# Fitting a minibinder to a nicotinate-nucleotide pyrophosphorylase

How can a small protein hold on to a surface where charged and oily side chains lie close together, many of them on loops? It has to cover the nonpolar groups without taking water from charges that then find no partner. That is the problem at this site on a probable nicotinate-nucleotide pyrophosphorylase [carboxylating] from Gammaproteobacteria.

Target sequence: MRVSRLVVREDVRRALDEDLGAGDITAGLIPYGHVAHGQIICREHAVFCGREWFDEVFQEIDPRITIEWDVDDGDPLIPDQVFCRFSGPAGALVQGERTALNFLQMLSGIATVSRRYSDALKGFGTGVKLLDTRKTLPGLRVAQKYATACGGCVNHRLTLAESFLVKENHIVACGSITKAVGVARQHNSYSKLEVEVENLDELQEALTAGADMVLLDNFTPQLVHDALKLNQGRMLIEVSGGVSWDTLKDYAIKGVDFISVGALTKDLKAVDFSMRFSYSGT

Starting minibinder, 69 residues: MTRAERVEARLDEMFEEAFELSEKYGVQVLVGNAYDPEDPDDIQVYADDGDREKHFSSVEAFERWLERR

Computed backbone of the complex, before any changes:
Amino acid sequence: MRVSRLVVREDVRRALDEDLGAGDITAGLIPYGHVAHGQIICREHAVFCGREWFDEVFQEIDPRITIEWDVDDGDPLIPDQVFCRFSGPAGALVQGERTALNFLQMLSGIATVSRRYSDALKGFGTGVKLLDTRKTLPGLRVAQKYATACGGCVNHRLTLAESFLVKENHIVACGSITKAVGVARQHNSYSKLEVEVENLDELQEALTAGADMVLLDNFTPQLVHDALKLNQGRMLIEVSGGVSWDTLKDYAIKGVDFISVGALTKDLKAVDFSMRFSYSGT
Amino acid sequence: MTRAERVEARLDEMFEEAFELSEKYGVQVLVGNAYDPEDPDDIQVYADDGDREKHFSSVEAFERWLERR
Repeated sequence: MRVSRLVVREDVRRALDEDLGAGDITAGLIPYGHVAHGQIICREHAVFCGREWFDEVFQEIDPRITIEWDVDDGDPLIPDQVFCRFSGPAGALVQGERTALNFLQMLSGIATVSRRYSDALKGFGTGVKLLDTRKTLPGLRVAQKYATACGGCVNHRLTLAESFLVKENHIVACGSITKAVGVARQHNSYSKLEVEVENLDELQEALTAGADMVLLDNFTPQLVHDALKLNQGRMLIEVSGGVSWDTLKDYAIKGVDFISVGALTKDLKAVDFSMRFSYSGT
Repeated sequence: MTRAERVEARLDEMFEEAFELSEKYGVQVLVGNAYDPEDPDDIQVYADDGDREKHFSSVEAFERWLERR
């Protein structure tokens, strides 16, 4: 997964405006040439993610800051691991500390939970792949989807202009699943067409209408088995809704192509990192 | 060349082209596999200009979309 510098710069600029206030990113409260050195320590098992956002925070504040990484995005971390060392003007490091660490802890949190789910799915041996969802923090969707990919998600949901299917509101507006598929085909000839269904009758209508994929919304594991039998491998099958860590194995059924888990990005848990300074002459 | 190496090479190629367009038009871009992380032909460009989110199977399609805006 690759992310453009524009994404990173826009995210960082917005976050720095929030944390520093007043609109002056470089308004140092510490105008002296004191040099600080430091390191970042991981305090739990995690998957590292967010290097570019961390680097950009300090690039925006003071490009004299030097940062040395022992890890790349997607690499595992263990408790008590030092994985980053840095040095530069003390005032600039203090100004950027919270903003830079917020990105690293958040994105690593998403990558960590995504790796946990992805590894569990691989371990079941059914070929089911992990997907993220649109249940993201406002304004941070691209960053959060980058982090889920670092953890092992497949990102087919990058195509949000695809089918809006279409649940009650869209089906009612079009009159049927069949009509909604027809409208979607006129606008999205280049994309996979997915229909969200809540029962087996809707699944059958989506199949007859020529959908490429179906999302089984809030199906029980038994209904998923019934859906697989009805579909006979004709559409790609995504399972969503009500899937948690404790139920994941019950939904990891051979013939399901994807499981999407909103909790990967909705139920954010930051990784416990510590950023420690030492000052020259201390 | 392994499938993983072909995926990385294709990612780098598509991202380099898409990144130039991202900077030129001021549009946020993400490049990665849509369905199969081991398929070099499954790589897509995701674009977000603040109003619209689109994906494209080629950088040429992305460029045409940018030019029509």

All structures and effects on binding here come from computer predictions of the interface, and none has been measured. Each trial makes one mutation in the working design, meaning the best design so far.

## Trial 1: V29L

Should V29L, in the binder's first strand, be avoided?

Result: Yes, predicted binding drops. Leucine is longer than valine and generally less suited to a strand, but neither design can be placed reliably on the target, so contacts offer no explanation. The starting sequence remains the working design.

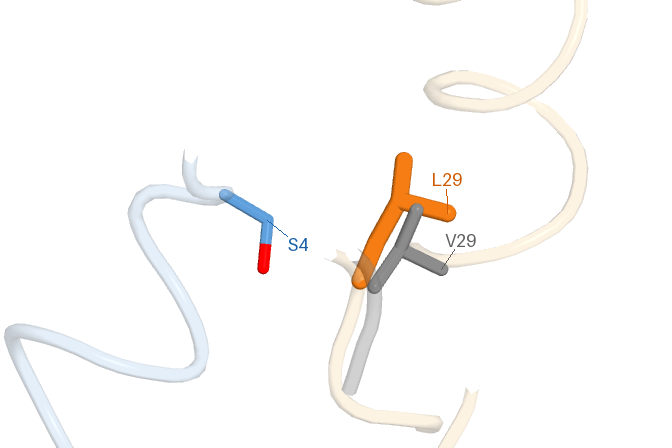
V29L is shown with the old side chain in gray, the new one in orange and target residue S4 in blue. These views use one predicted model apiece and draw its polar contacts as dashes; only those that persist from model to model count as bonds in the text.

## Trial 2: Q28E

Which better describes the Q28E loop variant: a stronger binder than the working design, or a weaker one?

Result: A weaker one, by prediction. A neutral amide becomes a negative charge of similar size. With the binding geometry uncertain before and after, the cause is unclear, and Q28 stays.

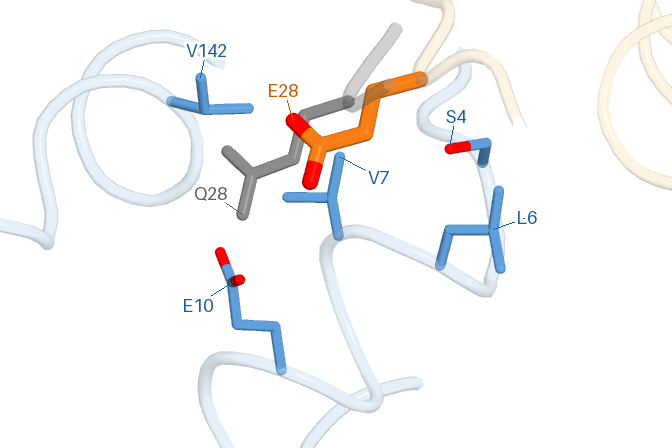
Q28E is shown with target residues S4, L6, V7, E10 and V142.

## Trial 3: E23Y

Does E23Y, in the binder's first helix, weaken binding?

Result: Yes, it is predicted to. An aromatic ring replaces a helix-friendly acid, but neither modelled complex is dependable enough to trace the loss to a contact. E23 is kept.

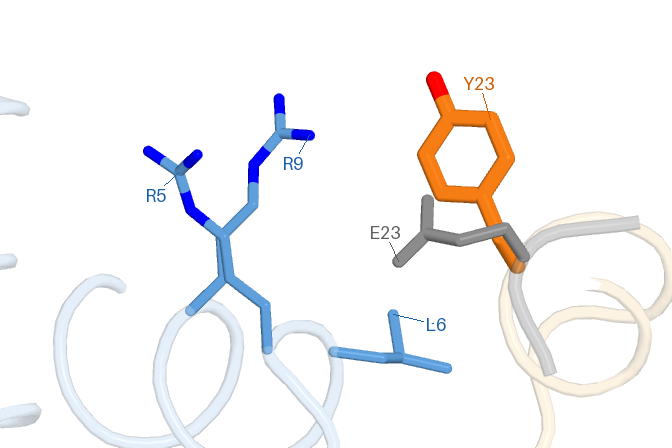
E23Y is shown with target residues R5, L6 and R9.

## Trial 4: V29Q

Should V29Q, in the binder's first strand, be avoided?

Result: Yes, computed binding falls, again with no trustworthy docking to inspect. Both polar glutamine and nonpolar leucine trail valine, so its compact, β-branched shape may be what suits this strand. V29 stays.

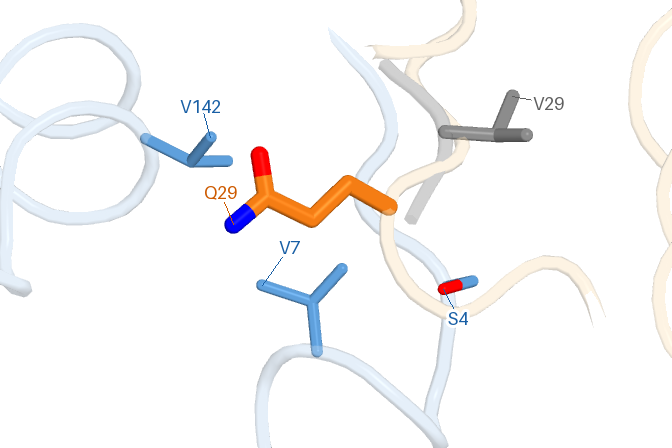
V29Q is shown with target residues S4, V7 and V142.

## Trial 5: F15S

With F15S in its first helix, is the binder stronger or weaker than the working design?

Result: Far stronger, as predicted. With phenylalanine the binder has no well-defined place on the target; with serine it settles into one, with S15 against target R2. A plausible inference is that the bulky ring obstructs the target's N-terminal segment and the small serine makes room. F15S joins the working design.

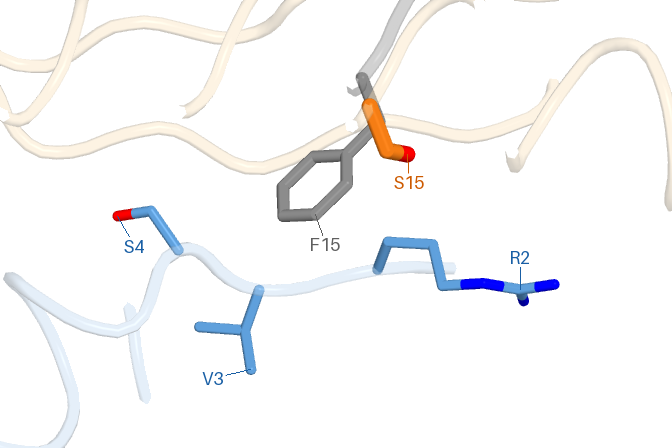
F15S is shown with target residues R2, V3 and S4.

## Trial 6: V31E

Does V31E, in the binder's first strand, weaken binding?

Result: Yes, the predicted loss is large. V31 forms a main-chain hydrogen bond with the backbone of target R2, while the glutamate variant no longer docks convincingly. Glutamate has the same backbone groups, so its charge or lower strand preference probably upsets the pairing indirectly. V31 is retained.

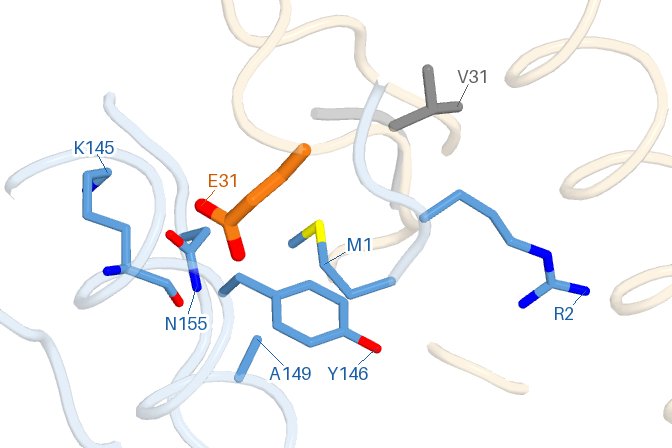
The V31E variant is laid onto the earlier design's pose, with target residues M1, R2, K145, Y146, A149 and N155.

## Trial 7: H55Y

Should H55Y, in the binder's third strand, be avoided?

Result: No, it boosts predicted binding. Histidine hydrogen-bonds to the backbone of target N155, touches H156 and pairs its main chain with that of A161. Tyrosine instead hydrogen-bonds to target K145 and lies against N155, R157 and L158, while binder E53 loses contact with target R134. The larger ring seems to fit this loop better, and H55Y is carried forward.

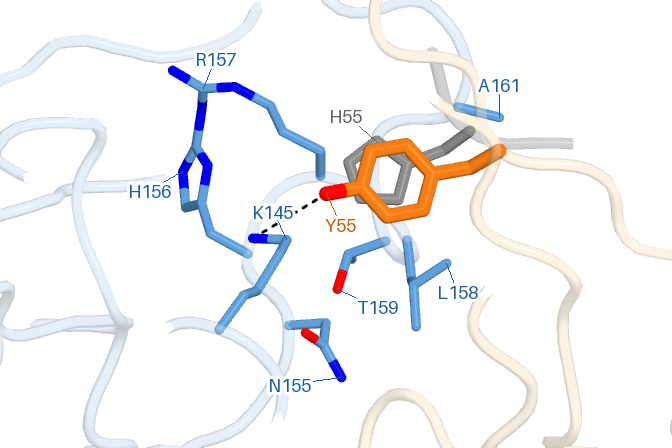
H55Y is shown with target residues K145, N155, H156, R157, L158, T159 and A161.

## Trial 8: Y35F

Which better describes the Y35F loop variant: stronger than the working design, or weaker?

Result: Weaker, according to the prediction. Tyrosine meets target T159 and F258, whereas phenylalanine keeps only F258. The side chains differ by a hydroxyl group, suggesting that its reach or polarity is useful here. Y35 stays.

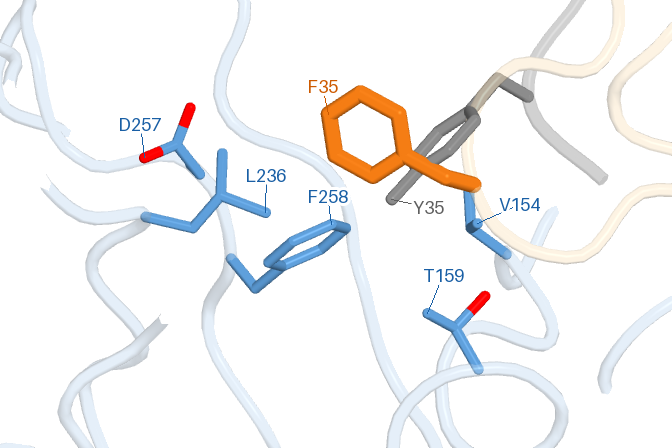
Y35F is shown with target residues V154, T159, L236, D257 and F258.

## Trial 9: L30E

Does L30E, in the binder's first strand, weaken binding?

Result: Yes, modelled binding declines. Leucine nestles among target M1, V3, V142, K145 and Y146; glutamate retains only M1 and V142. The binder shifts, breaking the salt bridge from its E23 to target R9 and separating its Q28 and Y46 from target V142 and K145, respectively, though its Y35 now reaches target K192. Burying a charge in this largely oily patch is probably costly. L30 is kept.

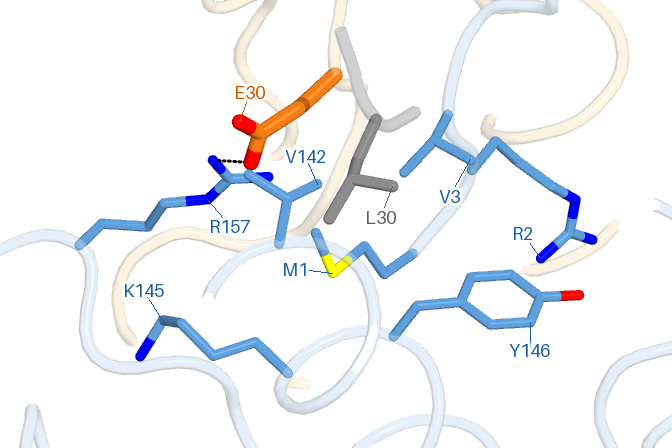
L30E is shown with target residues M1, R2, V3, V142, K145, Y146 and R157.

## Trial 10: L11W

Should L11W, in the binder's first helix, be avoided?

Result: Yes, binding is expected to drop. Leucine rests against target R2. Tryptophan keeps that contact, reaches target M1 and adds a backbone hydrogen bond with R2. However, binder S15 parts from R2, and binder E53 loses its salt bridge to target R141. The big ring's local gains apparently cost more elsewhere, and L11 stays.

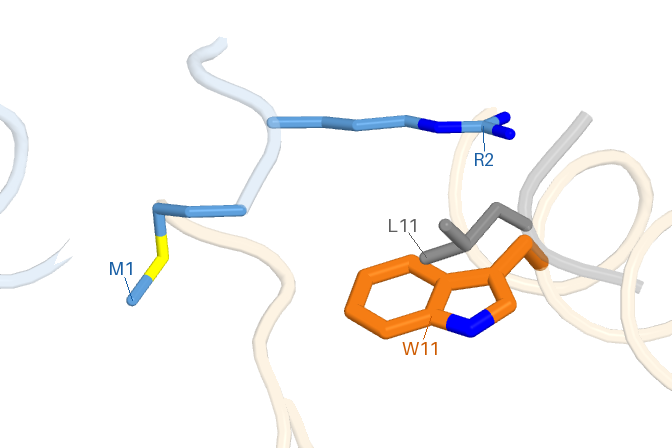
L11W is shown with target residues M1 and R2.

## Trial 11: F19V

With F19V in its first helix, is the binder stronger or weaker than the working design?

Result: Far weaker, by prediction. Phenylalanine spans target R2, V3 and S4, while valine reaches only S4. A new contact between binder V29 and target S4 does not compensate. The broad ring probably helps hold the target's N-terminal segment in place, and F19 is retained.

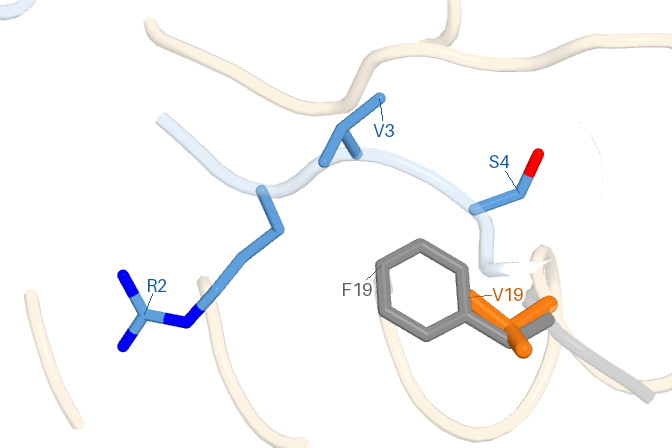
F19V is shown with target residues R2, V3 and S4.

## Trial 12: N33S

Does N33S, in the binder's first strand, weaken binding?

Result: No, predicted binding looks unaffected. Asparagine only grazes target N155, and serine makes no lasting contact with the target, so there seems to be little to lose. The working design keeps N33.

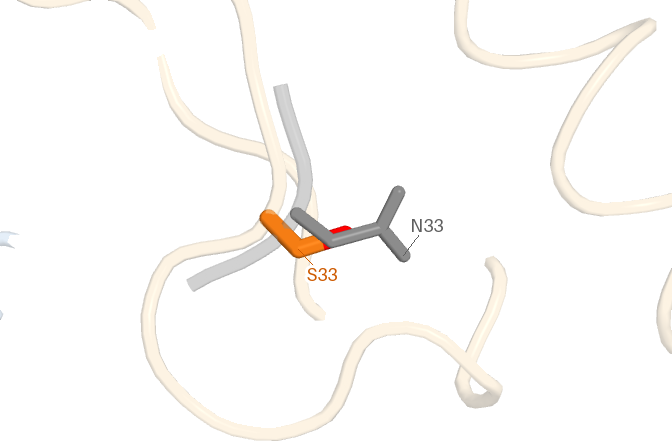
N33S is shown with no target residue close enough to be drawn.

## Trial 13: D48F

Should D48F, in the binder's second strand, be avoided?

Result: No, it improves computed binding. Aspartate touches target V142, while phenylalanine covers both V142 and K145. A ring likely suits valine and the hydrocarbon stem of lysine better than a carboxylate does.

Nearby contacts rearrange: binder Q28 trades target V142 for L6, binder Y46 trades target K145 for N155, and binder Y55 loses its hydrogen bond to K145, which therefore appears dispensable. D48F joins the working design.

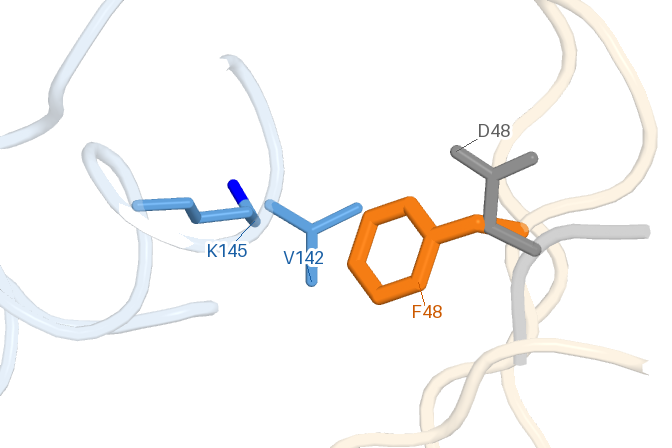
D48F is shown with target residues V142 and K145.

## Trial 14: Y55W

With Y55W in its third strand, is the binder stronger or weaker than the working design?

Result: Weaker, as modelled. Tyrosine lies against target R157 and L158, but tryptophan keeps only L158. Since the smaller histidine also trails tyrosine, fit seems to matter more than sheer ring size. Y55 stays.

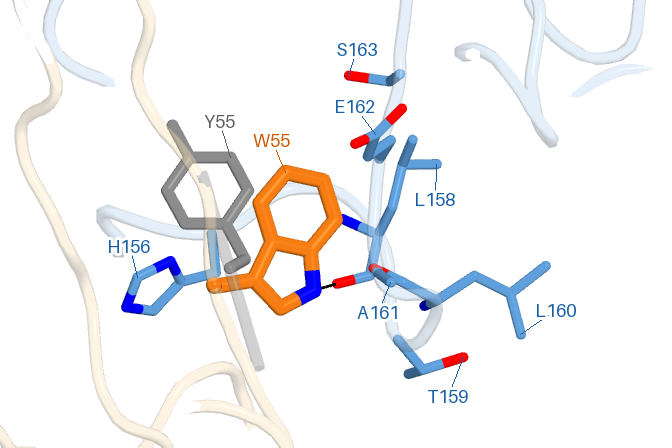
Y55W is shown with target residues H156, L158, T159, L160, A161, E162 and S163.

## Trial 15: D12Q

Does D12Q, in the binder's first helix, weaken binding?

Result: No, predicted binding is about the same. Aspartate's salt bridge with target R2 becomes a hydrogen bond from glutamine, so a neutral polar partner appears sufficient here. D12 is kept.

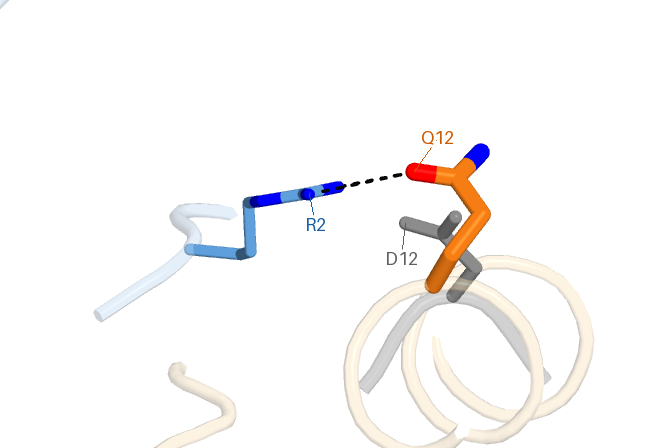
D12Q is shown with target residue R2.

## What does this target want from a binder?

The best design overall is F15S/D48F/H55Y, which has a confidently modelled interface and is predicted to bind far better than the start.

Final sequence: MTRAERVEARLDEMSEEAFELSEKYGVQVLVGNAYDPEDPDDIQVYAFDGDREKYFSSVEAFERWLERR

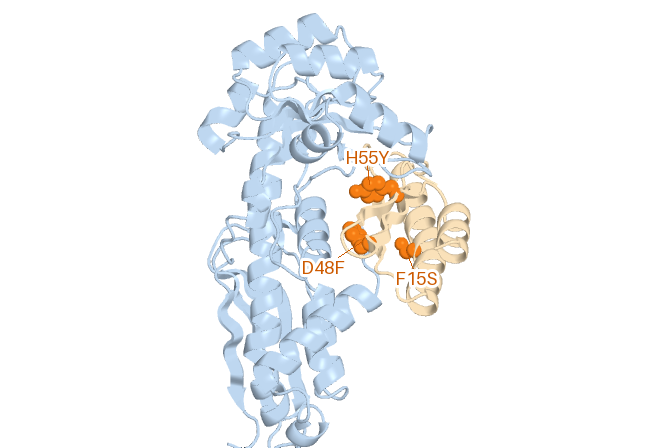
The whole final complex is shown with the target in pale blue, the binder in pale orange and the side chains of F15S/D48F/H55Y as orange spheres.

The predictions favor a binder that cradles the target's N-terminal segment between a strand and a helix. Binder V29 and V31 pair with the backbone of target S4 and R2. The helix does best with a small side chain at 15 and a broad ring at 19, the positions that, along with 31, show the largest effects. Binder E8 and D12 form salt bridges with target R2, as E23 does with target R9, although glutamine serves about equally at 12.

Beyond that segment, the predictions favor nonpolar side chains at binder 30 and 48 to cover the patch around target V142. They also favor tyrosine at 55, against target R157 and L158, and at 35, beside target K129 and F258. Binder position 33 accepts either asparagine or serine.

In the binder, the predictions argue against glutamate at 30 or 31, phenylalanine at 15 or 35, valine at 19, and tryptophan at 11 or 55. They also disfavor E23Y, Q28E, V29L and V29Q, though those comparisons come only from the starting design, whose placement on the target is uncertain.